The surface this nanobody covers is a patchwork of helices, strands and loops, including the N-terminus, on a DUF4440 domain-containing protein from Listeria. Hydrophobic side chains lie there among charged and polar ones.

Target sequence: MELTKENFQKLDQIHLSFENRHSMKEIIAILSDSYIEITQNGVIKDFSYYKSLKDLGDNTLEIIDYDIKILDETKVLSYYRLKNTSENSYTMRSNIWILENGSWKLTFHQGTKIV

Starting nanobody: QVQLVESGGGVVQPGRSLRLSCAASGFALKINDVGWYRQAPGKQRELVASISMFGDTINYADSVKGRFTISRDNSKNTMYLQMNSLKPEDTAVYYCATLAFLLGGTIRAYHWGQGTQVTVSS

Folding the sequences together gives this model.
Amino acid sequence: MELTKENFQKLDQIHLSFENRHSMKEIIAILSDSYIEITQNGVIKDFSYYKSLKDLGDNTLEIIDYDIKILDETKVLSYYRLKNTSENSYTMRSNIWILENGSWKLTFHQGTKIV
Amino acid sequence: QVQLVESGGGVVQPGRSLRLSCAASGFALKINDVGWYRQAPGKQRELVASISMFGDTINYADSVKGRFTISRDNSKNTMYLQMNSLKPEDTAVYYCATLAFLLGGTIRAYHWGQGTQVTVSS
Repeated sequence: MELTKENFQKLDQIHLSFENRHSMKEIIAILSDSYIEITQNGVIKDFSYYKSLKDLGDNTLEIIDYDIKILDETKVLSYYRLKNTSENSYTMRSNIWILENGSWKLTFHQGTKIV
Repeated sequence: QVQLVESGGGVVQPGRSLRLSCAASGFALKINDVGWYRQAPGKQRELVASISMFGDTINYADSVKGRFTISRDNSKNTMYLQMNSLKPEDTAVYYCATLAFLLGGTIRAYHWGQGTQVTVSS
């Protein structure tokens, strides 16, 4: 996979799609064991929290204004605006993707409310 | 357990076709770049075909362009190599692998199958 915004947007779609959010198997497959998240409400969650979930709820999410910053050949920062269509609300998102044993894994996520 | 298992090899006459399969278990093939390598007797292992994880970038070695087609079926966790118009020079052990693209255009394989023999002779 070339390190392009188009390819990383496809990766970020995996954890945002309605179908995958109703199947934790697909989401767990792209998380690093070292995954850390800071929610839009300032709560810290990790890999083990997500391993215990049945699903991520019924929200419909749309990526807007997606871009990346290549940190090195094995680490990419992505950032975008996320529309929650179910709530008609917006947040900013940032992710760090790492190449881990030949697979791209999400190792960090932070959500930020838009005031 | 991470595993790749090749199948579909065999002995065929020149001009015939074979389809190789590579079944993955213990991980999701769809989140990996993948490819086929081959190693002829006394030769170095060479990349024959590769397909990106989203299917939008496909590469072939010059020696197989127009004759071989790589594909993947993510619902079956399997990738394929369709080999048409086979030549004696295609005789080799064929390996499937997961790949990563590194800076400077380097490609590294991470997980390997055990290999399947393809022999093209009359």

Numbering is sequential along each chain and follows no antibody scheme. All structures and effects on binding described here are computed rather than measured. Each mutant is made from the running best, initially the starting nanobody, and compared with it.

May I ask whether the I31V mutant is predicted to bind the target less or more avidly than the running best?

Far less avidly. In CDR1, Ile31 rests against the target's helical residues Ala29 and Ile30. Valine is a carbon smaller and may fill that space poorly, but the mutant cannot be placed reliably on the target, so the cause is uncertain.

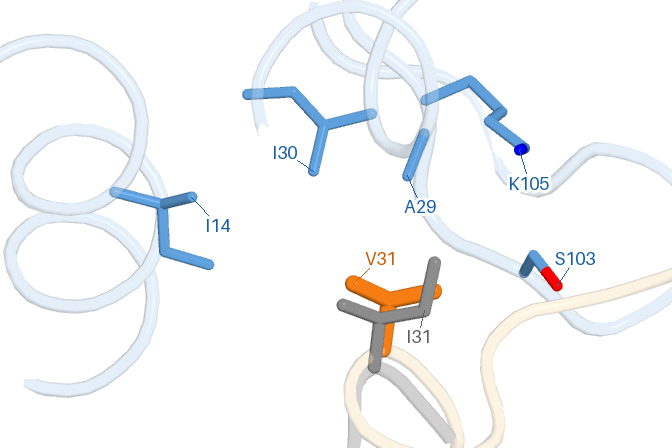
I31V, with the old side chain gray, the new one orange, and target residues including Ala29, Ile30 and Ser103 blue. Here and below, any dashes link polar atoms that lie close in one sampled model; the text follows the consensus of the predictions, so the two can differ.

True or false: F54W strengthens predicted binding to the target.

False; modelled binding gets weaker. Phe54 in CDR2 lies among the target's Met1, Asn7, Lys10 and Leu11. Tryptophan may be too bulky there, although no trustworthy model of this complex is available to show it.

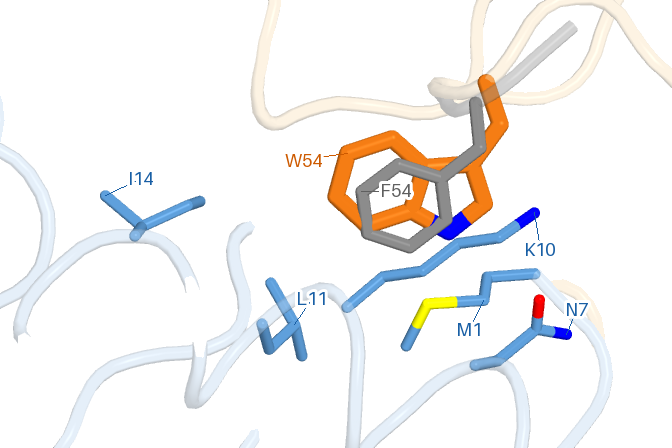
F54W beside target residues Met1, Asn7, Lys10 and Leu11.

Does N32Y make this nanobody a weaker predicted binder?

No, a stronger one, and it becomes the running best. In CDR1, Asn32 hydrogen-bonds to the target's Ser103, whereas Tyr32 lies against both Gly102 and Ser103. The binder's Lys30 also settles against target Glu26, and its Ile31 against Ser103. Broad contact from the ring probably outweighs the lost hydrogen bond.

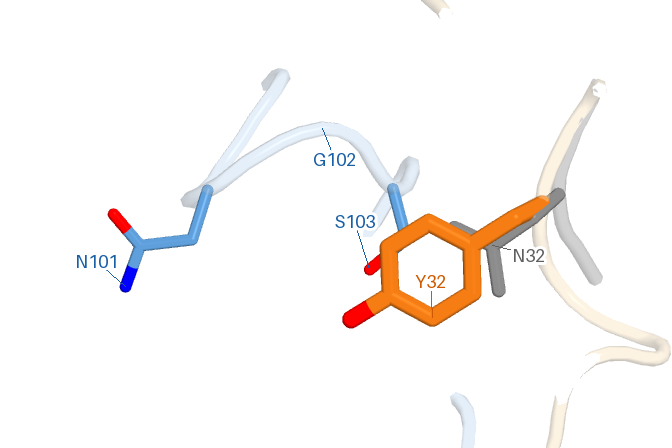
N32Y with target residues Asn101, Gly102 and Ser103.

With Tyr32 in place, how does the F54W mutant compare with the running best in predicted affinity?

It falls short. Here Phe54 touches the target's Met1, Lys10 and Leu11. Tryptophan keeps Lys10 and Leu11, reaches Ile14 and hydrogen-bonds to Asn7, but leaves Met1. The smaller ring seems to fit better between the helix and the N-terminus.

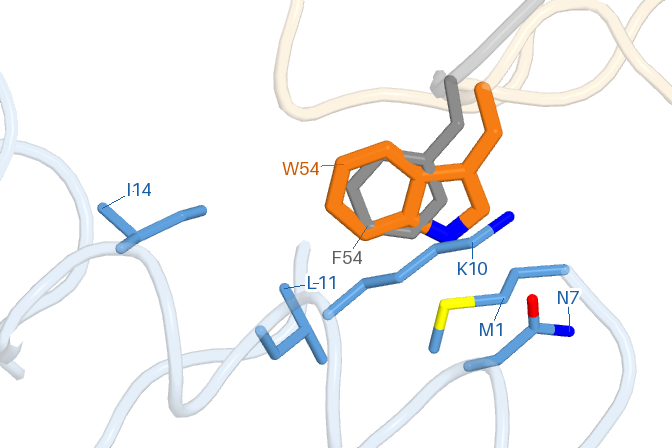
F54W among target residues Met1, Asn7, Lys10, Leu11 and Ile14.

Is the I31L mutant expected to bind less or more avidly than the running best?

More avidly, and the replacement is kept. Ile31 at this stage leans on the target's Ser103, while Leu31 meets Ala29 and Ile30. The binder's Lys30 loses its close packing with target Glu26. Leucine is the same size as isoleucine but branches farther out, which may suit this hydrophobic helix surface.

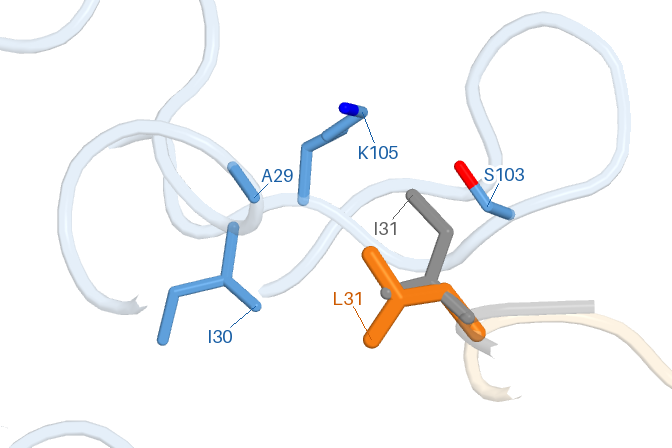
I31L near target residues Ala29, Ile30 and Ser103.

True or false: L102V strengthens computed binding.

False; predicted binding weakens. Leu102 in CDR3 sits against the target's Glu73, and so does valine. The shorter side chain may cover less of it, but the contacts alone do not explain the loss.

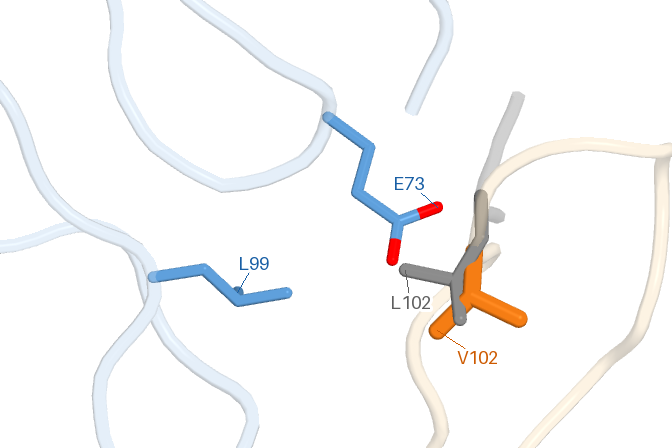
L102V with target residues Glu73 and Leu99.

Is Y110P predicted to make the nanobody a weaker binder?

Yes, much weaker. Tyr110 in CDR3 covers Asn101 and Gly102 in a target loop. Proline touches only Asn101, and the binder's Ala100 parts from target Leu99. Losing the aromatic surface probably matters, and proline's constrained backbone may also reshape CDR3.

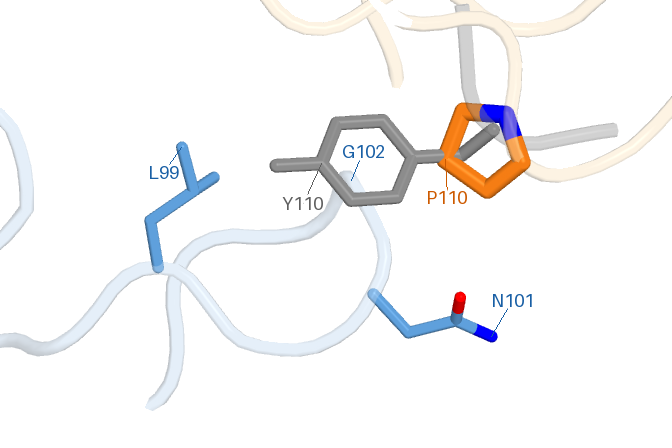
Y110P beside target residues Leu99, Asn101 and Gly102.

I would like to know how the K30I mutant compares with the running best in modelled affinity.

It falls far short. Lys30 in CDR1 forms a salt bridge with Glu26 on a target helix. Isoleucine, shorter and uncharged, makes no lasting contact with the target, so the missing charge pair is the likely cause.

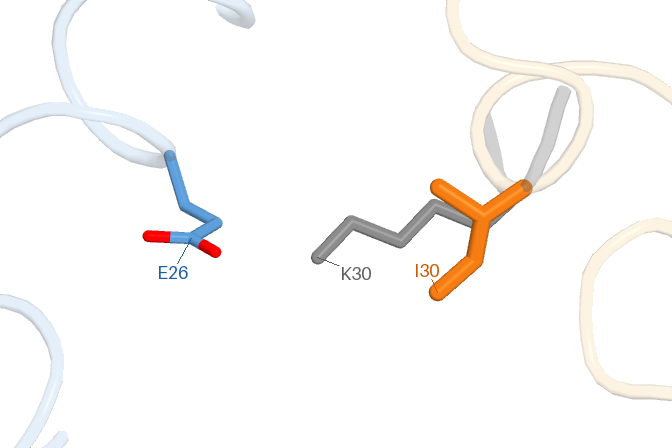
K30I and target residue Glu26.

Can you tell me whether the L103R mutant is predicted to bind less or more avidly than the running best?

Less avidly. Leu103 in CDR3 touches the target's Leu3 and Glu73. Arginine exchanges Leu3 for Ile70 and stays beside Glu73 without forming a salt bridge, while the binder's Asp56 loses its bridge to target Lys10. Either loss could contribute.

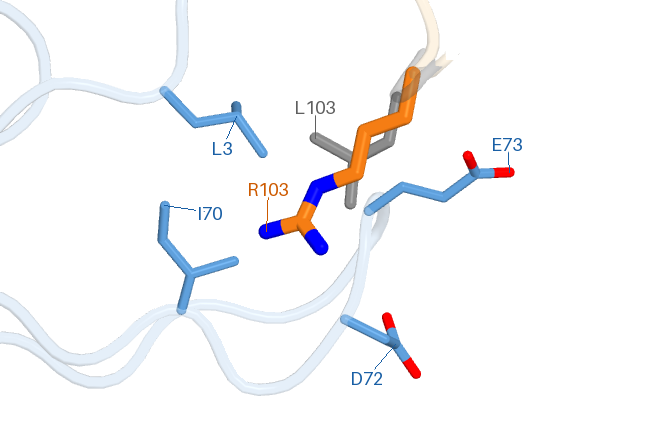
L103R with target residues Leu3, Ile70, Asp72 and Glu73.

True or false: Y110V strengthens modelled binding.

False; predicted binding gets much weaker. Like tyrosine, valine touches the target's Asn101 and Gly102, and the backbone of binder Leu31 gains a hydrogen bond to target Ser103. However, the binder's Ala100 again leaves target Leu99. A small branched side chain seems a poor substitute for a flat ring.

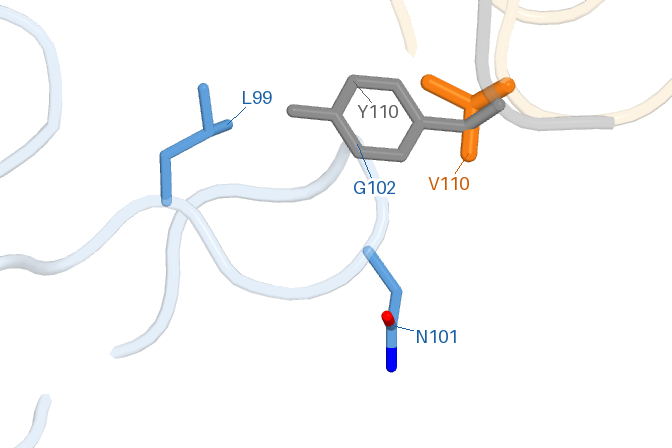
Y110V near target residues Leu99, Asn101 and Gly102.

Does K30R make this a weaker predicted binder?

No, computed binding is essentially unchanged, and Lys30 stays. Arginine preserves the salt bridge with the target's Glu26. Taken with K30I, this suggests that a long, positively charged side chain matters more than its exact shape.

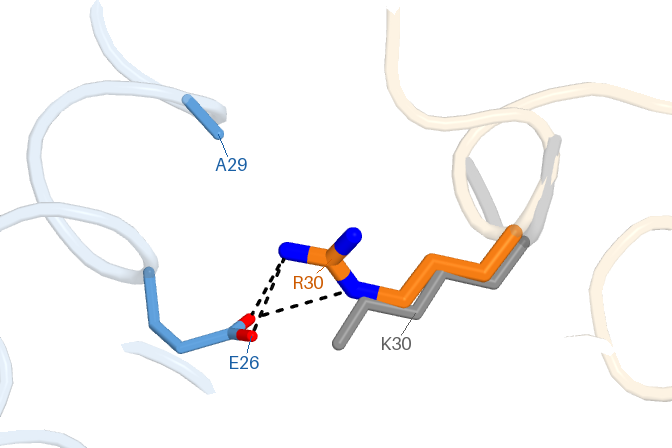
K30R with target residues Glu26 and Ala29.

How does the A28L mutant compare with the running best in expected affinity?

It outperforms it and takes its place. Ala28 in CDR1 has no persistent contact with the target, whereas leucine reaches the target helix at Lys25, Glu26 and Ala29. The binder's Lys30 regains its packing against Glu26, although its Asp56 loses the salt bridge to target Lys10. Covering more of the helix plausibly outweighs that loss.

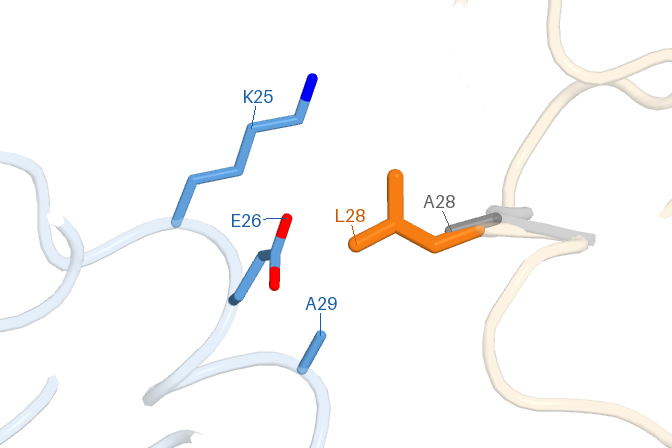
A28L beside target residues Lys25, Glu26 and Ala29.

May I ask whether the Y110G mutant is modelled as binding less or more avidly than the running best?

Far less avidly. With no side chain, glycine gives up tyrosine's hold on the target's Asn101 and Gly102, and it may also loosen CDR3. A new hydrogen bond from the backbone of binder Leu31 to target Ser103 apparently cannot compensate.

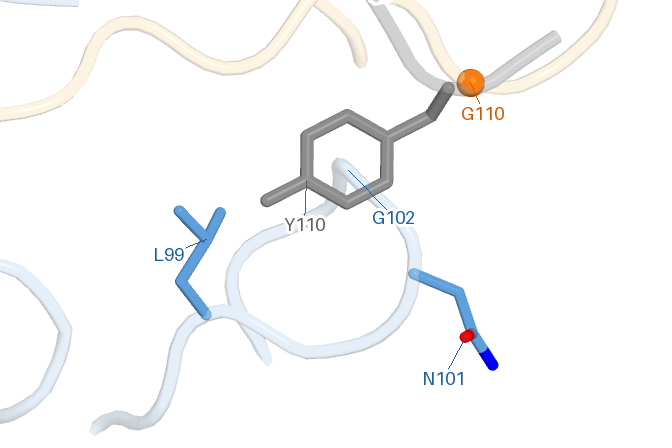
Y110G with target residues Leu99, Asn101 and Gly102.

True or false: S52W strengthens predicted binding.

False; computed binding gets weaker. Ser52 in CDR2 only grazes the target's Met1, while tryptophan lies against Met1 and Glu2. The added contact does not account for the decline, though such a large ring may crowd the N-terminus.

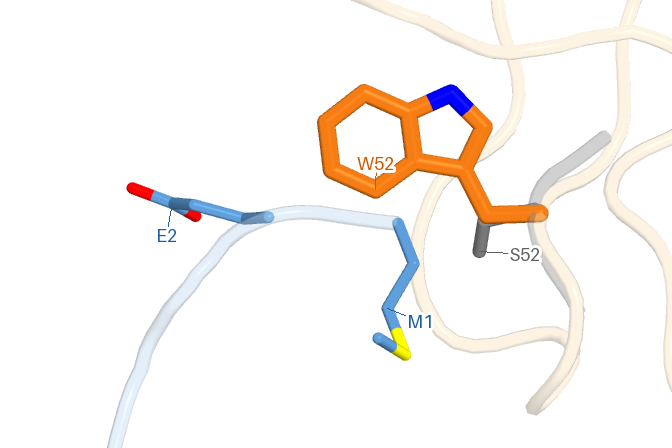
S52W near target residues Met1 and Glu2.

With Leu28 in place, is L103R expected to make the nanobody a weaker binder?

Yes, weaker. Arginine stays against the target's Glu73 and adds a backbone hydrogen bond with it, but loses leucine's contact with Leu3. The binder's Leu102 also leaves Glu73. Both L103R mutants give up target Leu3, which suggests that this hydrophobic contact is useful.

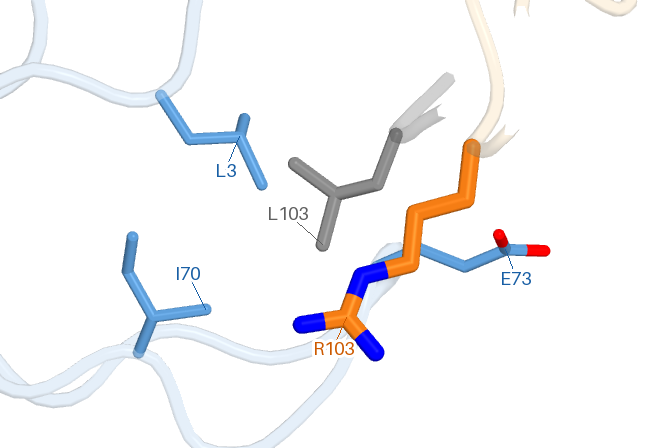
L103R beside target residues Leu3, Ile70 and Glu73.

On that same background, how does the Y110P mutant compare with the running best in predicted affinity?

It falls short. Proline again keeps the target's Asn101 and loses Gly102. The binder's Ala100 and Leu103 separate from target Leu99 and Leu3, respectively. New hydrogen bonds, from the backbone of binder Leu103 to target Glu73 and from binder His111 to target Asn101, may explain why the drop is milder than with the earlier Y110P.

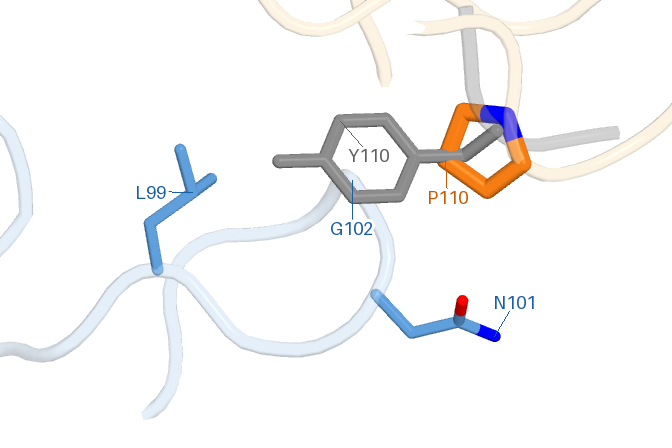
Y110P with target residues Leu99, Asn101 and Gly102.

Which design ranks best overall?

The nanobody carrying A28L, I31L and N32Y, all in CDR1. It is predicted to bind far better than the start, and its interface is modelled with confidence.

Final sequence: QVQLVESGGGVVQPGRSLRLSCAASGFLLKLYDVGWYRQAPGKQRELVASISMFGDTINYADSVKGRFTISRDNSKNTMYLQMNSLKPEDTAVYYCATLAFLLGGTIRAYHWGQGTQVTVSS

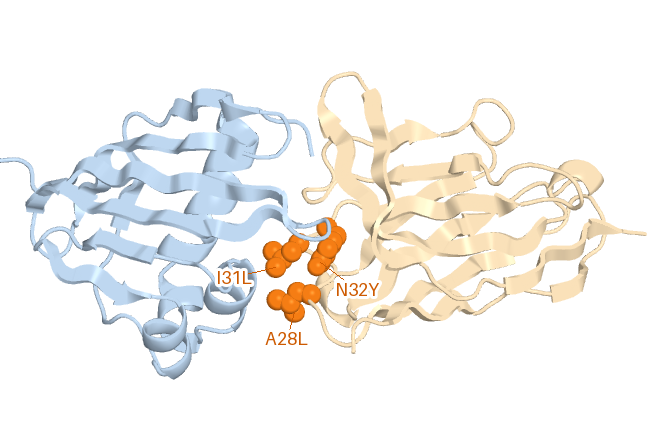
The whole final complex, with the target pale blue, the binder pale orange and the side chains that differ from the start as orange spheres.

What does this target want from a binder?

In CDR1, the predictions favor leucines at 28 and 31 against the target helix spanning Lys25 to Ile30, lysine or arginine at 30 to pair with target Glu26, and tyrosine at 32 over target Gly102 and Ser103. In CDR2, they favor Phe54 between the target's N-terminus and the neighboring helix, with a small serine at 52. In CDR3, they favor Tyr110 across the target's Asn101 and Gly102, and leucines at 102 and 103 beside target Glu73, the latter also reaching Leu3. The binder's Asp33 and Met53 touch target Met1, and its Ala100 touches target Leu99, but these positions are untested.

The largest predicted losses come from replacing Lys30 with uncharged isoleucine, shrinking residue 31 to valine or removing the ring at 110. Tryptophan at 52 or 54, valine at 102 and arginine at 103 are also best avoided. Extra bulk or a new hydrogen bond is not enough by itself: the predictions favor side chains that fit the local surface while preserving the charge pair with the target's Glu26.